# Replacements in a nanobody against a Pseudonocardiaceae PqqD family protein

Target, the PqqD family protein: MSEYYELAEHVVRRPTTSGLTMLFDRRKGVMYELNETASAVVDLLAEGTDGNDELVTALAEQFDADPEEIRGDVQAMLADFTSDGLVAVREAHKVV

Starting nanobody, numbered sequentially along the chain: EVQLVESGGGLVQAGGSLRLSCVASGIIGVGSKLAWYRQPPGNERDWVATIAPFYAKSADSVKGRFTVSRDNAKNTLYLQMNSLEPEDTATYYCWDGRQRIWGQGTLVTVSS

Predicted starting complex, target first:
């Protein structure tokens, strides 16, 4: 069963002048300044790339990096963002 | 023994700037969340800003004025405070979320 991720409804995404991404949590009034990896993940989610493996593949290509290192960072980031309420986890809706 | 020691507090005029430091006596893990809190006189301790591996976040009350950063080589957490206002007067504490420990605090007084 695959997990899918999406930005929470109350989170606003804005680009920065440095080419990174800022998030604003409208419920908490908290601004997040993302690093390069987190910016790329969040931008991919907004563009519709929302599965774990798809994210890892896209990021490994984008950063010309070892996919296993990318997977570790993506998993840690998504877990952290889910815990902070910035990202929601979805599973496939079809029942077997 | 692991301790967090804040420094850099003092008296500053409104509109001024200060940079606070928090030095750990032990190793701060790369994956740790580190934070600044402040306690205004006679009030509760309030969250100010947090730095984590993938982001930095800050409270709305200090948005655009305060910047949190860290130097892993020096085991040091920083808080750059610009455009200070009298309501920023407080004792500032650093917090290590992994070790669940507080520093002893550094006093910041902003005069009008």
């Amino acid at each position: 069963m695959s997990e899918y991720y999406e930005l929470a409804e109350h989170v606003v995404r804005r680009p920065t002048t440095s080419g990174l991404t800022m998030l604003f949590d409208r419920r908490k009034g908290v601004m997040y300044e993302l690093n390069e990896t987190a910016s790329a993940v969040v931008d991919l989610l907004a563009e519709g790339t929302d599965g774990n493996d798809e994210l890892v593949t896209a990021l490994a290509e984008q950063f010309d990096a070892d996919p296993e290192e990318i997977r570790g960072d993506v998993q840690a980031m998504l877990a952290d963002f889910t815990s902070d309420g910035l990202v929601a986890v979805r599973e496939a809706h079809k029942v077997v | 023994e692991v301790q967090l020691v804040e420094s850099g507090g003092g008296l500053v005029q409104a509109g001024g700037s200060l940079r606070l430091s928090c030095v750990a006596s032990g190793i701060i893990g790369v994956g740790s969340k580190l934070a600044w809190y402040r306690q205004p006189p006679g009030n509760e301790r309030d969250w100010v800003a947090t730095i984590a591996p993938f982001y930095a976040k800050s409270a709305d009350s200090v948005k655009g004025r305060f910047t949190v950063s860290r130097d892993n080589a020096k085991n040091t957490l920083y808080l750059q405070m610009n455009s200070l206002e009298p309501e920023d007067t407080a004792t500032y504490y650093c917090w290590d979320g992994r070790q669940r420990i507080w520093g002893q605090g550094t006093l910041v007084t902003v005069s009008s």

All structures and binding outcomes here are computed predictions, not measurements.

## Lys33Arg, Tyr55His and Lys57Phe

The template, or best design so far, begins as the starting nanobody. Its Lys33 forms a salt bridge with target Asp80. Its Tyr55 hydrogen-bonds to that aspartate and rests against target Tyr32, Leu34, Asp80 and Phe81. Its Lys57 lies on target Val30 and Tyr32 and pairs with Asp84. Would arginine, histidine and phenylalanine, respectively, be expected to raise or lower binding?

Lower it sharply, most likely. No reliable binding arrangement emerges, so contacts cannot show which replacement is responsible.

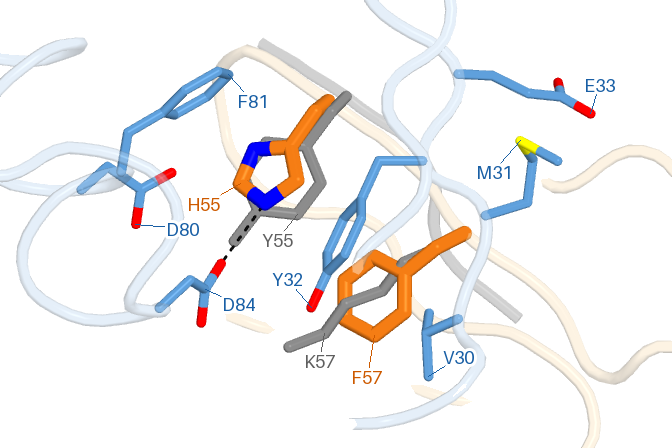
Tyr55His and Lys57Phe near target Tyr32, Asp80 and Asp84, with old side chains gray, new ones orange and target residues blue. Only one of the repeated predictions is pictured each time, with dashes for its possible hydrogen bonds; the discussion ignores those that don't recur across predictions.

## Tyr55Leu

Binder Tyr55, in CDR2, meets the target's aromatic Tyr32 and Phe81. Does leucine here affect binding?

It seems to: predicted binding weakens greatly, and the binder's placement becomes uncertain. Leucine is hydrophobic, but probably cannot stand in for a broad, flat ring.

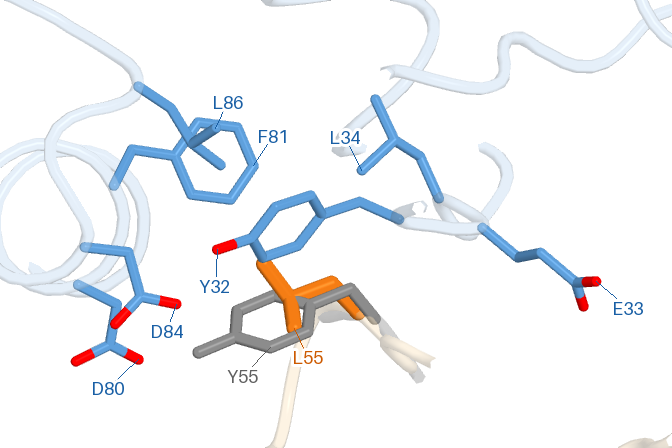
Tyr55Leu near target Tyr32, Asp80 and Phe81.

## Phe54Val and Ala56Pro

Binder Phe54 touches target Asp73, Ala76 and Met77. Its backbone hydrogen-bonds to that of target Asn35, as binder Ala56 does to target Glu33. Is the candidate with Val54 and Pro56 a better binder than the template?

No, it is predicted to be far poorer, with no dependable fit. Proline lacks an amide hydrogen and could disrupt the backbone pairing, though valine may contribute too.

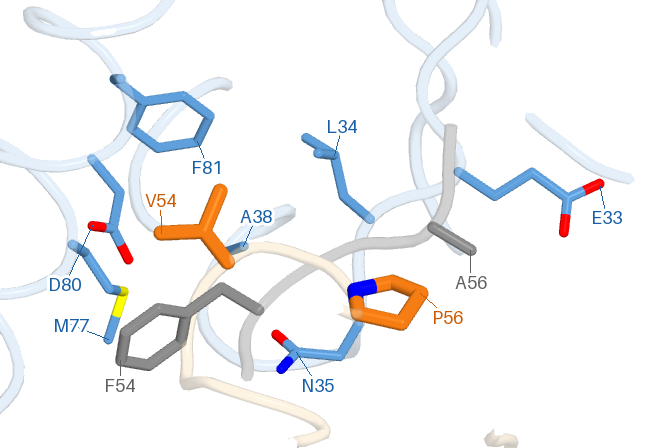
Phe54Val and Ala56Pro near target Glu33, Asn35 and Met77.

## Ala52Ile and Tyr55Ile

Binder Ala52 only grazes target Asp80, whereas binder Tyr55 hydrogen-bonds to it. Would isoleucine at both positions help or hurt?

Hurt, badly, in the prediction, which leaves the complex poorly defined. Crowding at 52 and loss of the ring at 55 are both plausible causes.

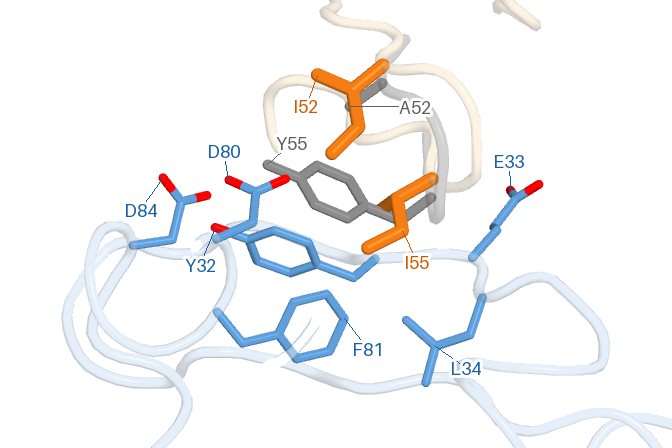
Ala52Ile and Tyr55Ile, overlaid on the template's pose, near target Tyr32 and Asp80.

## Lys57Arg

Binder Lys57 stretches across target Val30 and Tyr32 to reach Asp84. With arginine here, is binding tightened or loosened?

Greatly loosened, by the look of the prediction, and no trustworthy contacts can be read. Since the charge is preserved, arginine's wider tip may be the problem.

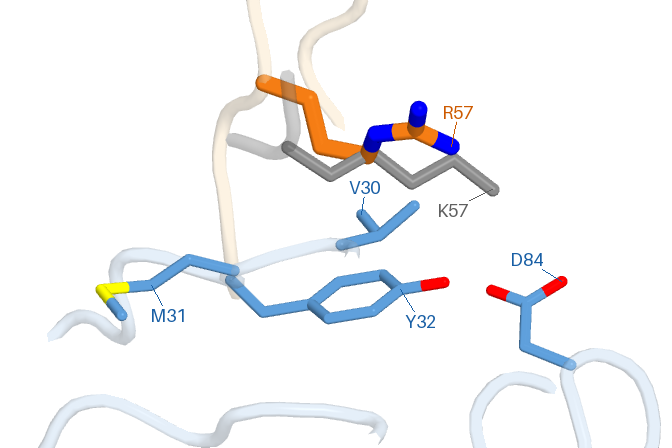
Lys57Arg near target Val30, Tyr32 and Asp84.

## Phe54Gly and Lys57Arg

Binder Phe54 leans on the target helix around Met77, and binder Lys57 pairs with target Asp84. Would glycine at 54 with arginine at 57 be expected to raise or lower binding?

Lower it steeply, most likely, with no clear docking position. Arginine alone already does this, so glycine's effect is unknown.

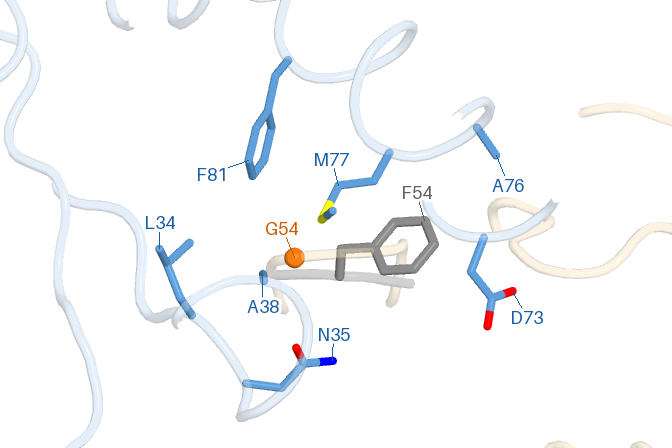
Phe54Gly near target Asp73, Ala76 and Met77.

## Phe54Leu, Tyr55Ser and Ser58Asp

The binder's Phe54 and Tyr55 rest on target Met77 and Phe81, respectively, while its Ser58 pairs backbones with target Met31. Does switching to Leu54, Ser55 and Asp58 affect binding?

It seems to: computed binding falls a long way, and the arrangement is unresolved. Serine removes a ring and aspartate adds negative charge near an acidic surface, but no single replacement can be blamed.

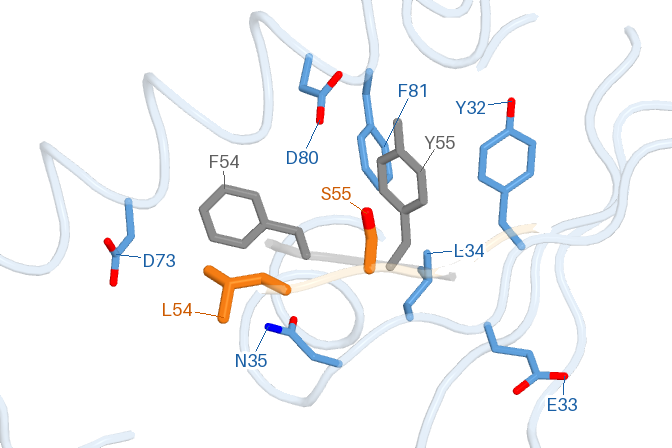
Phe54Leu and Tyr55Ser, overlaid on the template's pose, near target Asn35, Asp80 and Phe81.

## Tyr55Ile and Ser58Ile

Binder Tyr55 nestles among target Tyr32, Leu34 and Phe81, and binder Ser58 holds the backbone of target Met31. Does isoleucine at both positions make a better binder than the template?

No, a much poorer one is predicted, without a convincing complex. The missing ring is a likely cause, though Ile58 may add to it.

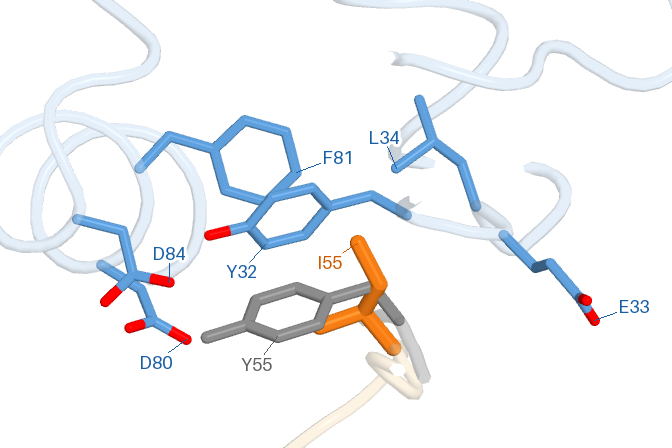
Tyr55Ile, overlaid on the template's pose, near target Tyr32, Leu34 and Phe81.

## Tyr55Asn

Binder Tyr55 offers target Asp80 a hydrogen bond as well as a ring. Would asparagine, another hydrogen-bond donor, help or hurt?

Hurt severely, according to the prediction, which cannot place the binder reliably. A short polar group apparently cannot replace the ring's reach and surface. The starting nanobody remains the template.

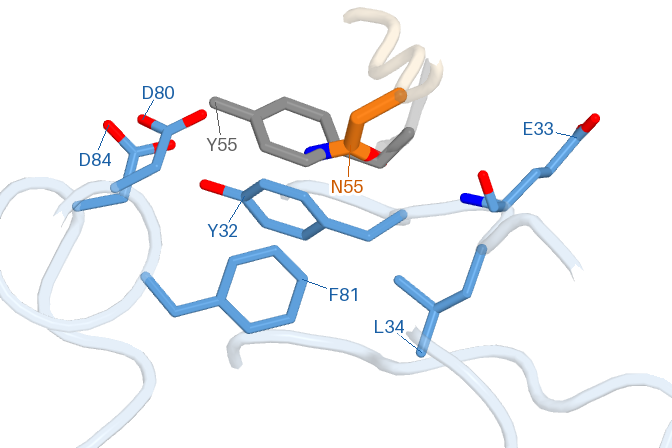
Tyr55Asn, overlaid on the template's pose, near target Tyr32, Asp80 and Phe81.

## Ala56Ser and Ser58Tyr

Binder Ala56 and Ser58 pair through their backbones with Glu33 and Met31 on a target strand. With serine at 56 and tyrosine at 58, is binding tightened or loosened?

Greatly tightened, as modelled. The backbone bonds persist, and binder Tyr58 now lies across target Met31 and Glu33. That added surface may explain the gain, although neither replacement is tested alone. Both enter the template.

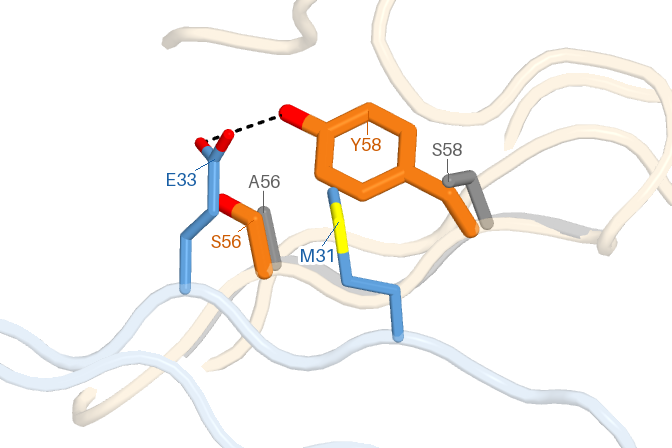
Ala56Ser and Ser58Tyr near target Met31 and Glu33.

## Phe54Trp, Ser56Tyr and Lys57Ile

The binder's Phe54 touches the target helix, its Ser56 bonds to the backbone of target Glu33, and its Lys57 pairs with target Asp84. Would Trp54, Tyr56 and Ile57 be expected to raise or lower binding?

Lower it substantially, most likely. Binder Trp54 adds contacts with target Thr37, Asp80 and Phe81 and hydrogen-bonds to Asp80, while binder Tyr56 leans on target Glu33. However, binder Ile57 cannot form a salt bridge, the binder's Lys33 and Tyr55 lose their bonds to Asp80, and its framework Trp47 leaves target Val30. Tyr55 bonds to target Asp84 instead. The lost charge pairs may outweigh the extra packing.

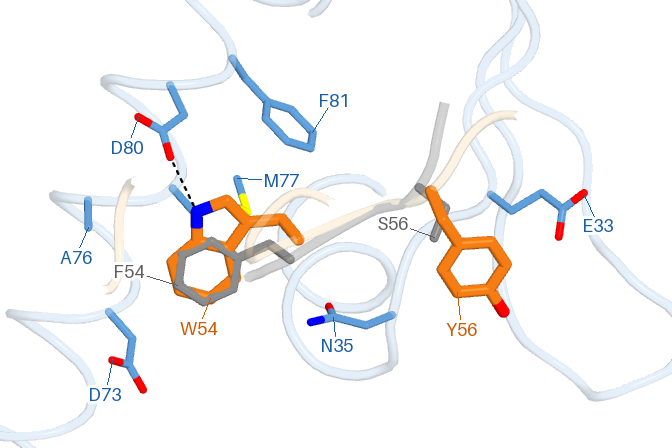
Phe54Trp and Ser56Tyr near target Glu33, Met77 and Asp80.

## Ala52Val and Ser56Asp

Binder Ala52 brushes target Asp80, and binder Ser56 sits opposite target Glu33. Does valine at 52 with aspartate at 56 affect binding?

It seems to: predicted binding weakens. Val52 finds no lasting contact, while Asp56 keeps the backbone bond but probably repels Glu33. Binder Lys33 also loses its salt bridge, binder Lys57 leaves target Val30, and binder Tyr55 shifts its hydrogen bonding to target Asp84 and the Asp80 backbone. Either replacement could be responsible.

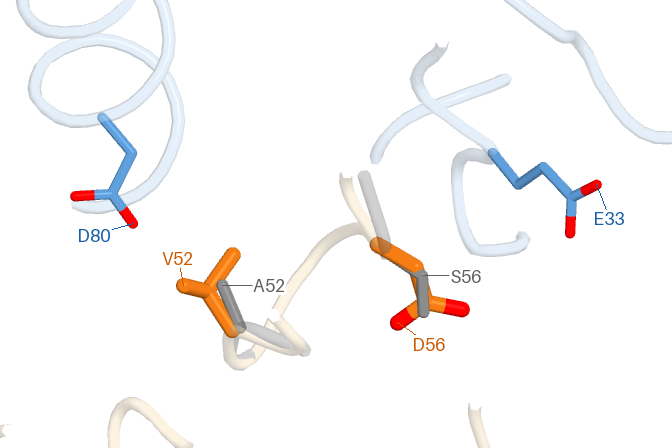
Ala52Val and Ser56Asp near target Glu33 and Asp80.

## Ser56Met and Ala59Ser

Binder Ser56 meets target Glu33 through its backbone, and binder Ala59 scarcely reaches target Gly29. Is the candidate with Met56 and Ser59 a better binder than the template?

No, they are predicted to be on par, so the template stays. The contacts are unchanged, suggesting that the backbone pairing tolerates a flexible, neutral side chain at 56.

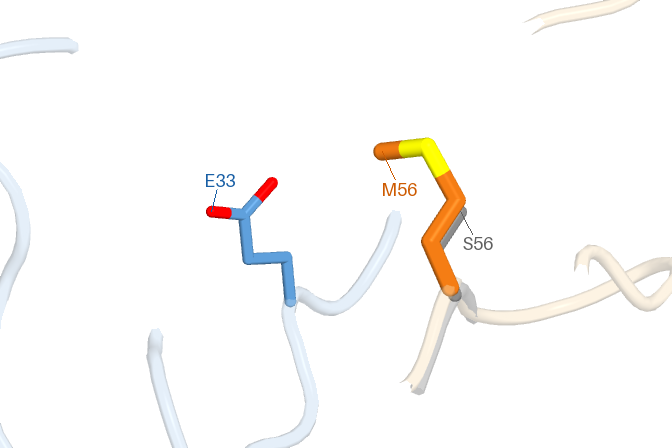
Ser56Met near target Glu33.

## Phe54Leu

Binder Phe54 rests on target Asp73, Ala76 and Met77. Would leucine alone help or hurt?

Help, the prediction says. Leu54 keeps the backbone bond to target Asn35 and trades contact with target Ala76 for packing against Asn35 and Thr37. Binder Tyr55 now reaches target Met77, and binder Asp60 meets target Gly29. The smaller hydrophobic side chain probably lets the loop seat more snugly. Leu54 joins the template.

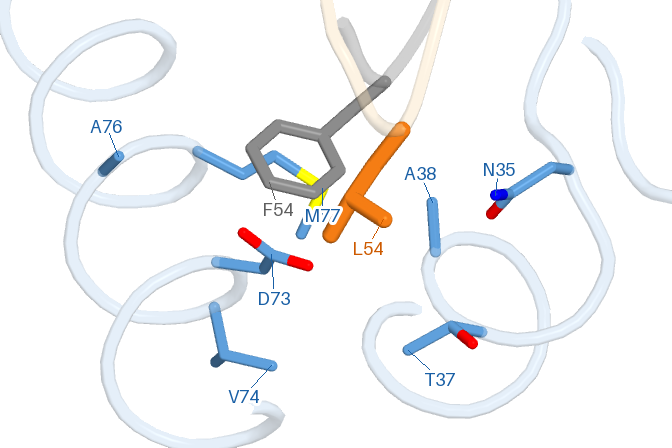
Phe54Leu near target Asn35, Thr37, Asp73 and Met77.

## Pro53Lys, Tyr55Trp and Gly97Ala

The template's Pro53 just skims target Asn35. Its Tyr55 touches target Tyr32, Leu34, Met77 and Phe81 and hydrogen-bonds to Asp80, while its Gly97, in CDR3, has no consistent target contact. With Lys53, Trp55 and Ala97, is binding tightened or loosened?

Tightened, by the look of the model. Binder Lys53 forms a salt bridge with target Asp73. Binder Trp55 covers target Tyr32, Asp80 and Phe81 without the old hydrogen bond, and binder Tyr58 gains one to target Glu33. Ala97 stays uninvolved. The new charge pair and retained aromatic surface may explain the gain, but their effects are not separated. All three replacements enter the template.

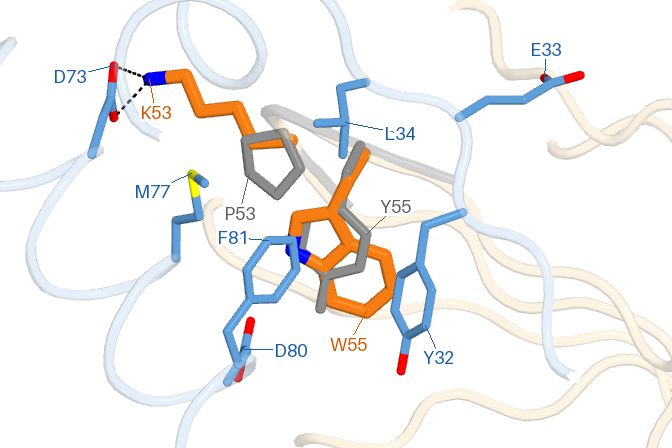
Pro53Lys and Tyr55Trp near target Tyr32, Asp73, Asp80 and Phe81.

## Ser56Thr

Binder Ser56 still pairs backbones with target Glu33. Relative to the template, would threonine be expected to raise or lower binding?

Lower it, most likely, so serine stays. The backbone bond survives and binder Lys53 gains a salt bridge to target Glu69, but binder Tyr58 loses its hydrogen bond to Glu33. Threonine branches next to the backbone and may nudge that glutamate aside.

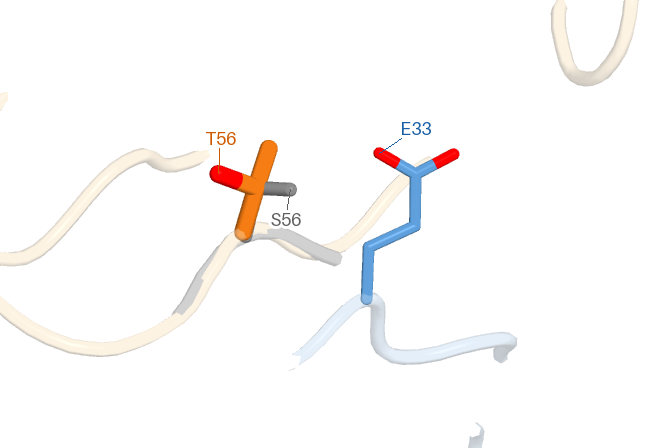
Ser56Thr near target Glu33.

## What this target wants from a binder

The best design carries Pro53Lys, Phe54Leu, Tyr55Trp, Ala56Ser, Ser58Tyr and Gly97Ala. It is predicted to bind far better than the starting nanobody, with a confidently modelled interface.

Final nanobody: EVQLVESGGGLVQAGGSLRLSCVASGIIGVGSKLAWYRQPPGNERDWVATIAKLWSKYADSVKGRFTVSRDNAKNTLYLQMNSLEPEDTATYYCWDARQRIWGQGTLVTVSS

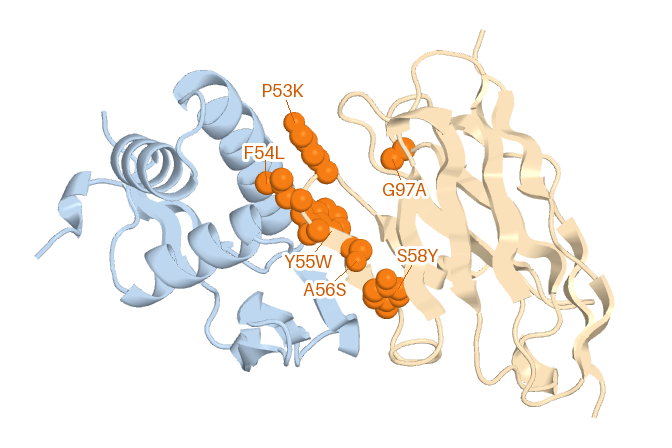
The final complex, with the target pale blue, the binder pale orange and side chains that differ from the start as orange spheres.

The predictions favor a CDR2 whose backbone pairs with target Met31, Glu33 and Asn35. Along that binder stretch, they favor leucine over phenylalanine at 54, a large aromatic ring at 55, and serine at 56 together with tyrosine at 58. Methionine also appears tolerated at 56. Binder lysines at 33, 53 and 57 complement target Asp80, Asp73 and Asp84, respectively, while framework Trp47 and Lys63 rest on target Val30 and Met31.

The predictions argue against leucine or asparagine at binder position 55, threonine at 56 and even the conservative arginine at 57. Proline or aspartate at 56 and uncharged residues at 57 also look risky, although these appear only alongside other replacements.